The target was a PAS fold-4 domain-containing protein from Budviciaceae.

Target sequence: MESMDLDILAKKLKSLTVKMPIEVLALWEASEDAWCLKSIDGTIIYVNKSYHDLITPISLKKESSLRPFREIIKDHDNMVRLKGLKVEAVGVLALHDGKELRAFFCERMPFYNRNAKVSGIISHIGTLNAITPNFFI

Starting minibinder: MIYELFISDGDDNFRLRADDDNPDRVEAISNGRVRYAPREAVEALIAIFRDPRSPEELRRGARRLLEVIRRAR

Backbone model:
Amino acid sequence: MESMDLDILAKKLKSLTVKMPIEVLALWEASEDAWCLKSIDGTIIYVNKSYHDLITPISLKKESSLRPFREIIKDHDNMVRLKGLKVEAVGVLALHDGKELRAFFCERMPFYNRNAKVSGIISHIGTLNAITPNFFI
Amino acid sequence: MIYELFISDGDDNFRLRADDDNPDRVEAISNGRVRYAPREAVEALIAIFRDPRSPEELRRGARRLLEVIRRAR
Repeated sequence: MESMDLDILAKKLKSLTVKMPIEVLALWEASEDAWCLKSIDGTIIYVNKSYHDLITPISLKKESSLRPFREIIKDHDNMVRLKGLKVEAVGVLALHDGKELRAFFCERMPFYNRNAKVSGIISHIGTLNAITPNFFI
Repeated sequence: MIYELFISDGDDNFRLRADDDNPDRVEAISNGRVRYAPREAVEALIAIFRDPRSPEELRRGARRLLEVIRRAR
């Protein structure tokens, strides 16, 4: 991770209500896995490069075709935010009109403040190898 | 804890969900419809375990979901 990115990140985190050690965010920035930190209200505070690269193709002008995927993610976030539950999921996402399938592992966990209250949501997505279209569809 | 296997394909999704707090029920959710389809859910999970082309993470998630279903019996 570039040194200036770390300083920018520290300033962003300091201006928000969610506190996370900068060392953890530096580890996430170096990670090949996708990491995201959200505040308790669902606002994205930090995403690493892998998360940005994963989400950007999903978020472009194909957003309406990804509504079912976003509903799943929102539902998982609500379980963490409202109940403090860890959610583990394995998913397959079809991209480019079904021409490419991606399998991934994702998990969501509560992030607690010093008062042991849920103050944020940590999201972690690992990228899986591609699977053939005839598998379990 | 919540365990879920899902497939999202364009405007469609298919979800198998198990909940440790209600482990005798496996929900199959397809495009907004919720069904109890334990036989189909079990068959789908077995197919994932038996297909040598399955990614390891998909196999692991399916194994954990099957374990939750078995404890609910």

Every structure and binding change we will discuss was computed, not measured.

## Design 1: Y3R/E57P

We begin with binder Y3, which lay against target E88, and binder E57, which grazed target V90 and F105. With Y3R/E57P, the complex was predicted to be more stable, and this became the parent. R3 formed a salt bridge with target E88, and P57 met target A103. Charge pairing plausibly helped, though the substitutions' effects could not be separated.

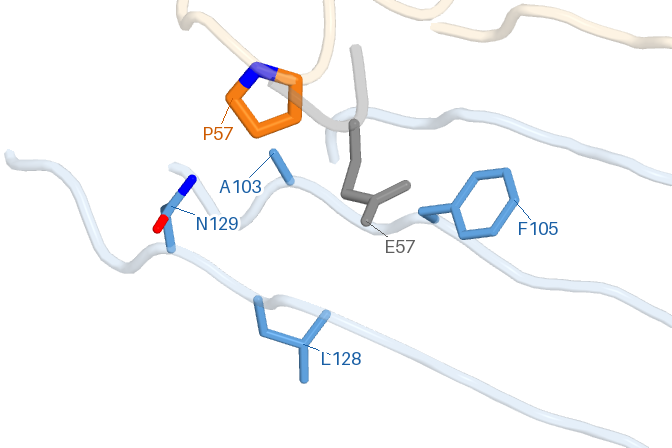
E57P near target A103 and F105, with the old side chain gray, the new one orange and target residues blue. Each close-up shows one of several predicted models, with close polar atoms joined by dashes; only those that persist from model to model count as bonds in the text.

## Design 2: A18R/V68I

Neither A18, on the binder's second strand, nor V68, on its second helix, had a steady target partner. Predicted binding under A18R/V68I improved, giving us a new parent. The pose shifted: R18 rested on target F136 and hydrogen-bonded to its backbone, I68 reached target V90 and L128, and R3 engaged target N134 and F135. Gripping the target's hydrophobic tail may have contributed.

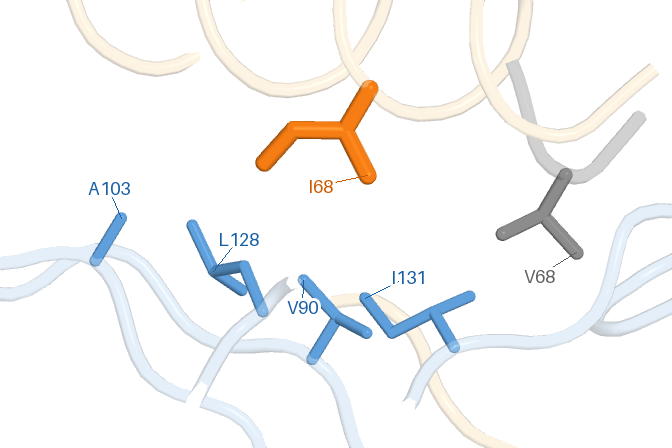
V68I near target V90 and L128, with the old binder laid onto the new pose.

## Design 3: I2P/I68D

Next came I2P/I68D. Binder I2 touched target M79 and L85 and paired with the backbone of K86 and E88, while binder I68 met target V90 and L128. What followed was weaker predicted binding. P2, lacking an amide hydrogen, lost the bond to target K86, and D68 had no steady contact in the shifted pose. Frayed strand pairing and a charge facing a hydrophobic patch were both likely costs.

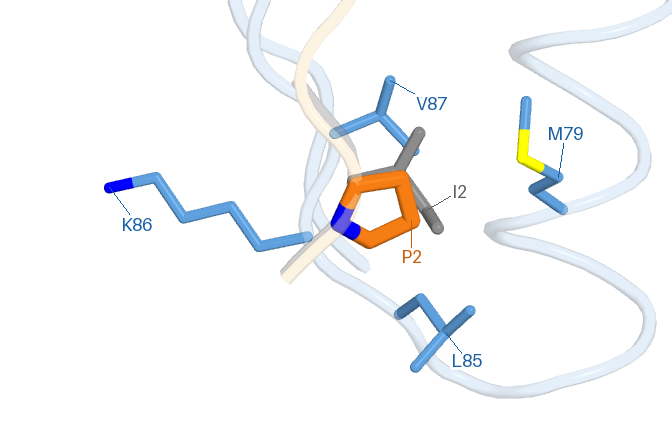
I2P beside target M79, L85 and K86.

## Design 4: S8W/R18Y

Binder S8, on the first strand, hydrogen-bonded to the backbone of target F69 and paired with V92 and A94; binder R18 held target F136. Given S8W/R18Y, the complex was expected to be far less stable. No reliable pose emerged, so crowding by tryptophan in serine's small space was only a guess.

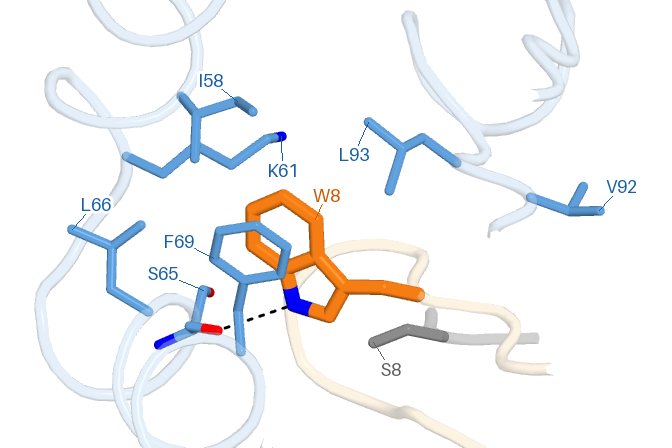
S8W among target S65, F69 and L93.

## Design 5: E4V/G10S

Binder E4 hydrogen-bonded to target H76 and paired with the backbone of E88 and V90. Binder G10, in a loop, skimmed target S64, S65, P68 and A94. Modelled binding under E4V/G10S was severely impaired, and the binder could not be placed with confidence. Valine cannot make a side-chain hydrogen bond, and the loop may have needed glycine's flexibility.

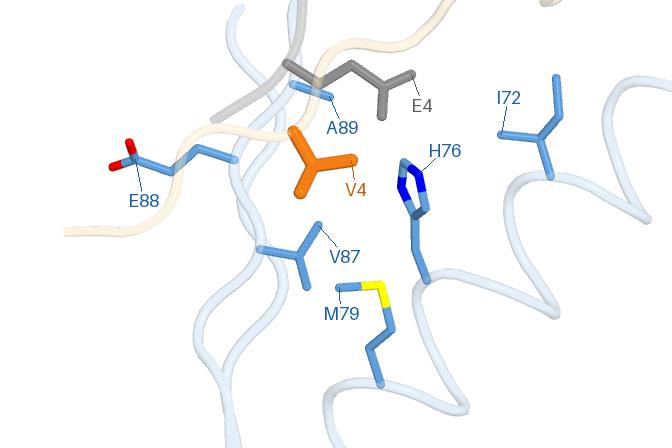
E4V near target H76 and E88.

## Design 6: R3P/G61R

R3P/G61R changed binder R3, partner to target E88, N134 and F135, and binder G61, on the second helix just within reach of target V92 and L101. A large predicted loss followed, with no trustworthy pose. Proline may have disrupted the strand as well as removing the salt bridge, or arginine may have crowded the helix away.

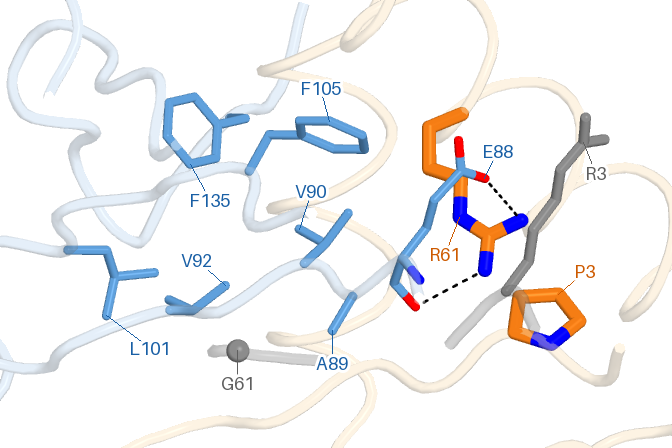
R3P/G61R with target E88, V92, L101 and F135.

## Design 7: F6I/S8L

Binder F6 nestled among target F69, I72, H76 and A89 through G91, with binder S8 bonded to the F69 backbone nearby. With F6I/S8L, the computed complex was much less stable. Strand pairing survived and L8 found hydrophobic neighbours, but the hydrogen bond to target F69 vanished, and I6 fell short of that residue. This patch seemed to prefer an aromatic ring beside a small polar group.

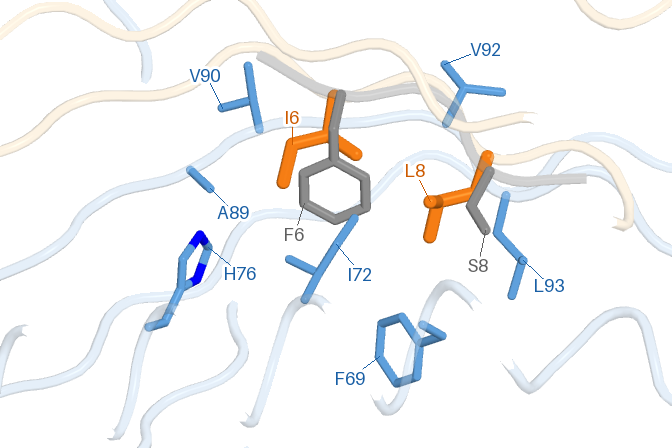
F6I/S8L facing target F69, I72 and L93.

## Design 8: L5V/I7W

Binder L5 touched target V90, F135 and F136, whereas binder I7 only brushed target V92. Under L5V/I7W, predicted binding was impaired. The pose moved, W7 lay against target V92 and A94, and V5 kept only target F136. The shorter valine probably supported the tail less well, though tryptophan's bulk could also have mattered.

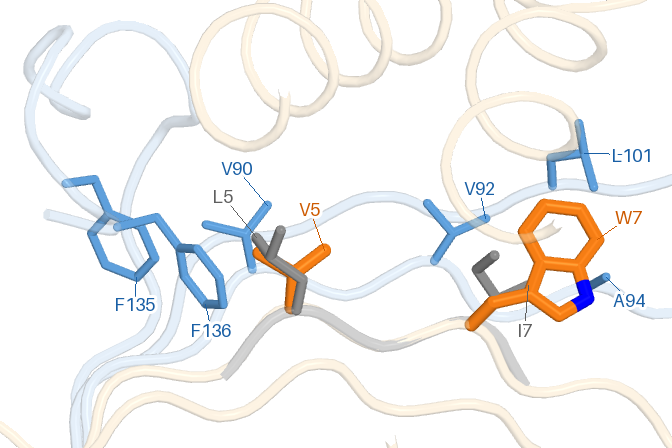
L5V/I7W near target V92, F135 and F136.

## Design 9: E4Y/I7F

E4Y/I7F put rings where the binder had hydrogen-bonded to target H76 and grazed target V92. The result was a steep fall in predicted binding, with no dependable pose to inspect. Both designs replacing E4 fared this way, hinting that its bond to H76 mattered, although neither changed it alone.

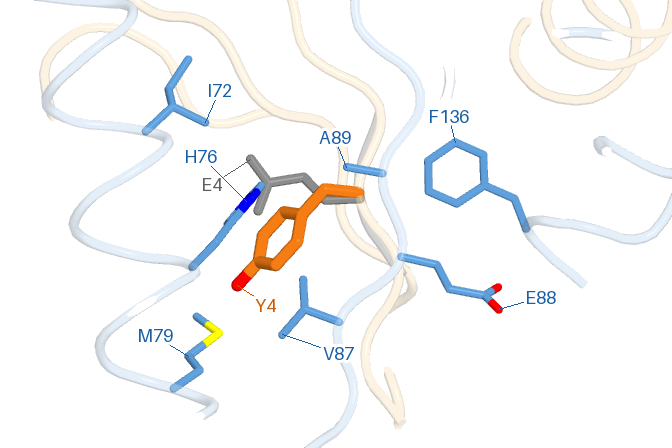
E4Y near target I72, H76 and M79.

## Design 10: F6W/I69V

We return to binder F6, in the patch around target F69 and I72, along with binder I69, which had no lasting contact. Once the binder acquired F6W/I69V, the complex was predicted to be more stable, and this became the parent. W6 kept target F69, I72 and G91, trading side-chain contact with H76, A89 and V90 for V92, L93 and F104. Binder V69 met target I137. The larger ring may have filled the patch better, but either substitution could have supplied the gain.

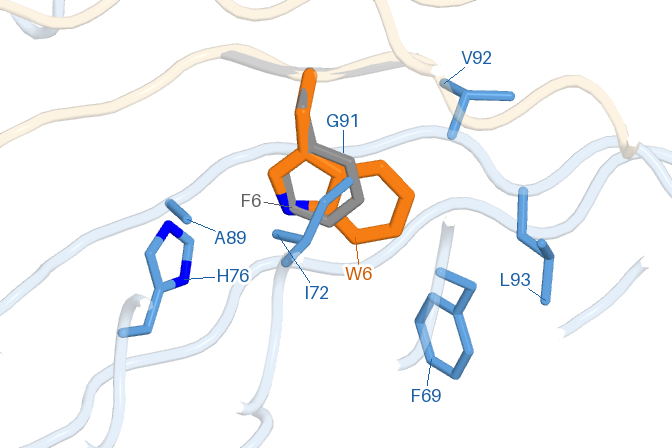
F6W among target F69, I72, V92 and L93.

## Design 11: I2T/R60K

Binder I2 rested on target M79 and L85; binder R60 touched target G98 and L101 and hydrogen-bonded to the G98 backbone. Predicted binding under I2T/R60K was roughly preserved, and the parent stayed. T2 lost target L85 but, unlike proline, kept its strand pairing, while K60 gave up only the hydrogen bond. The lost contacts appeared dispensable.

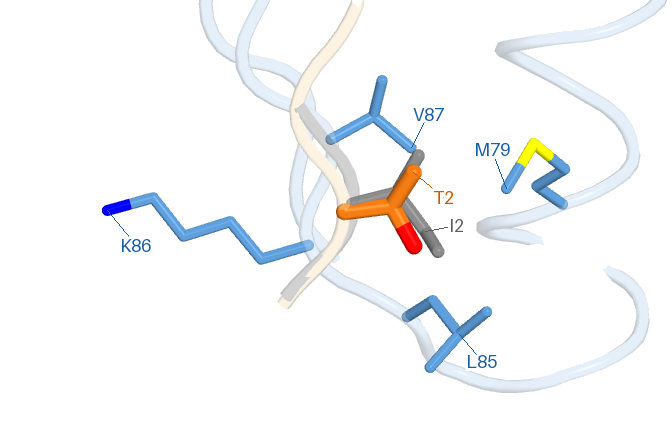
I2T beside target M79 and L85.

## Design 12: I7Y/A41V

I7Y/A41V altered binder I7, still hardly reaching target V92, and binder A41, on the first helix without a steady partner. Weaker computed binding followed. Y7 contacted target V92 and A94, but the pose shifted, and binder V42 and P57 left target I137 and D97, respectively. The local gain may have cost fit elsewhere.

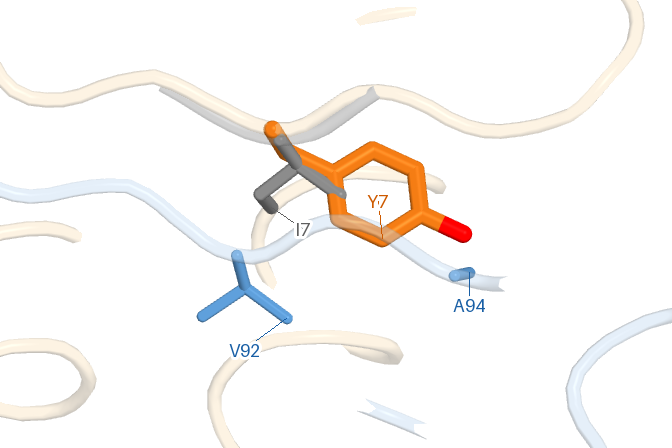
I7Y beside target V92 and A94.

## Design 13: I7Y/R50N

The same tyrosine near target V92 now came with a substitution at binder R50, which made no regular target contact. With I7Y/R50N, the modelled complex was far less stable. Y7 again met target V92 and A94, N50 found no partner, and contacts with target I137, D97 and L101 were lost elsewhere. These changes did not readily explain the size of the drop.

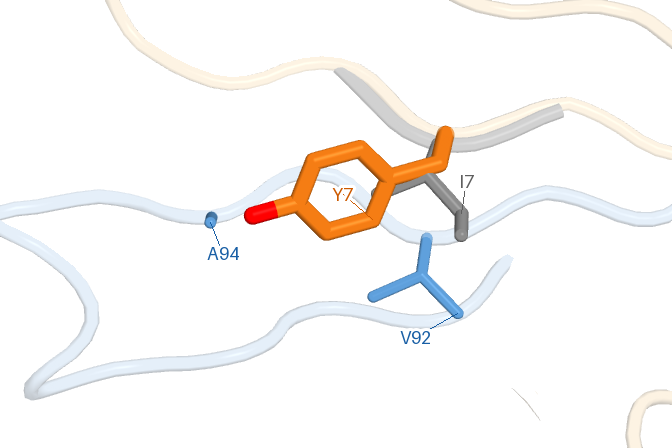
I7Y with target V92 and A94.

## Design 14: L5V/R15K

Binder L5 supported target F135 and F136, while binder R15 lay along target I72 and formed a salt bridge with D75. Under L5V/R15K, predicted binding was greatly impaired. In a shifted pose, K15 kept the bridge but lost the packing, and V5 again lost target F135. Reach and shape apparently mattered even when charge and hydrophobic character were retained.

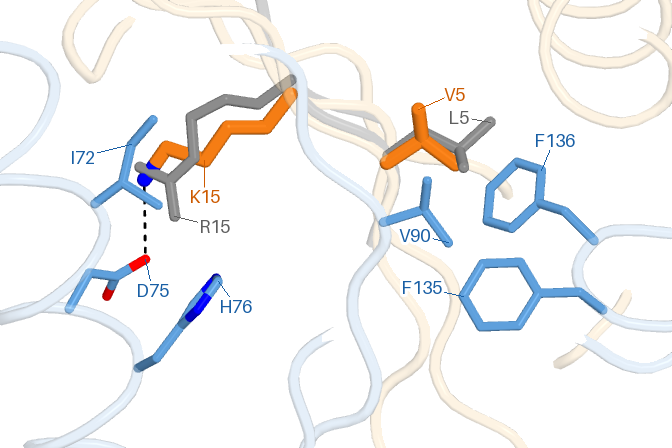
L5V/R15K near target I72, D75, F135 and F136.

## Design 15: I7M/R60V

I7M/R60V replaced the binder's light touch on target V92 and its hold on target G98 and L101. Predicted binding declined. M7 only skimmed target I72 and V92, and V60 kept L101 but lost G98. Since lysine had been tolerated, position 60 may favor a long, positive side chain, though methionine could have shared the blame.

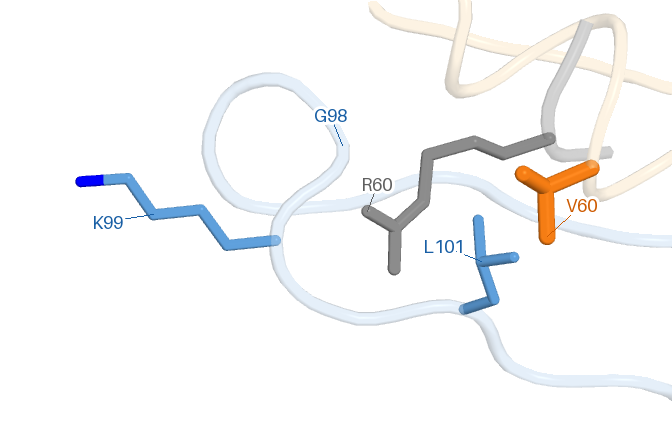
R60V beside target G98, K99 and L101.

## Design 16: N13S/R18Q

Binder N13 touched target P68 and I72 and hydrogen-bonded to the P68 backbone; binder R18 leaned on target F136. Given N13S/R18Q, the complex was expected to be less stable. Q18 retained target F136 and bonded to the I137 backbone, whereas S13 scarcely reached target P68. That made the shorter serine the likelier, though unproven, cause.

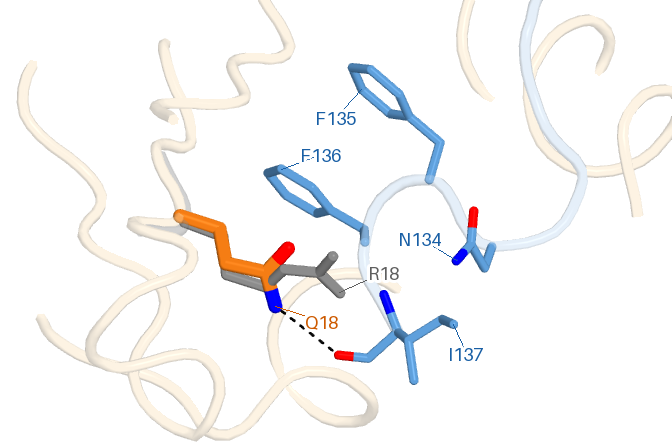
R18Q near target F136 and I137.

## Design 17: R3I/L5I

Binder R3 paired with target E88 and touched F135, while binder L5 lay against target F135 and F136. Computed binding under R3I/L5I was sharply impaired. The isoleucines merely grazed target E88 and V90, the pose moved, and binder L16, R18 and V26 all lost target F136. Losing both the salt bridge and much of the grip on the tail was the probable reason.

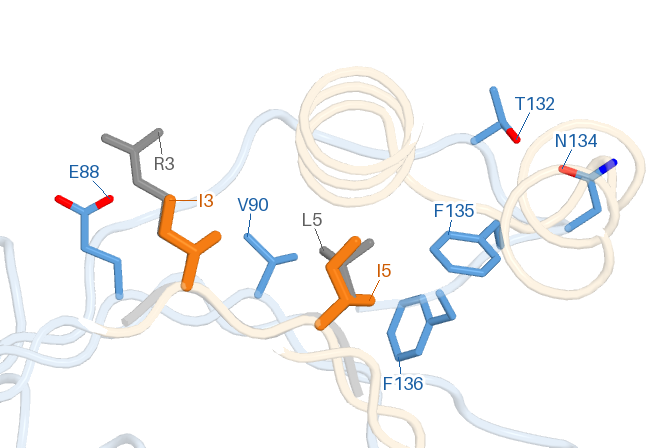
R3I/L5I near target E88, V90, F135 and F136.

## What the predictions favored

The best was design 10, which carried Y3R/F6W/A18R/E57P/V68I/I69V and was predicted to bind far better than the start, with a confidently modelled interface.

Its sequence: MIRELWISDGDDNFRLRRDDDNPDRVEAISNGRVRYAPREAVEALIAIFRDPRSPEPLRRGARRLLEIVRRAR

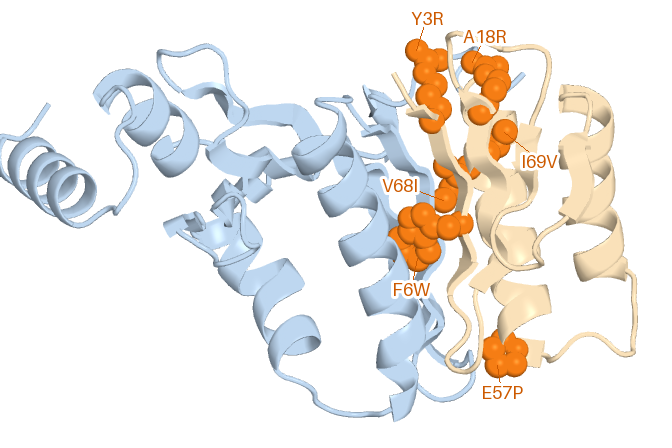
The final complex, with the target pale blue, the binder pale orange and side chains that differ from the start as orange spheres.

So what did this target want? The predictions favored a binder strand paired through positions 2, 4, 6 and 8 with the target backbone from K86 to A94. Along one face, they favored glutamate at 4 for target H76, a large aromatic at 6 for target F69 and I72, and a small hydrogen-bonding residue at 8. Along the other, they favored arginine at 3 for target E88 and leucine at 5 for target F135 and F136.

Around that strand, the favored binder offered N13 to target P68, R15 and R17 to target D75, and R18 to target F136. Its second helix placed arginine or lysine at 60 against target G98 and L101, and hydrophobic residues at 68 and 69 against target L128 and I137.

The predictions argued against proline in the pairing strand, bulk at 7 or 8, beta-branched residues at 5, shorter side chains at 13, 15 or 60 (lysine at 60 excepted), and negative charge at 68. Because substitutions always came in pairs, each preference remained an inference.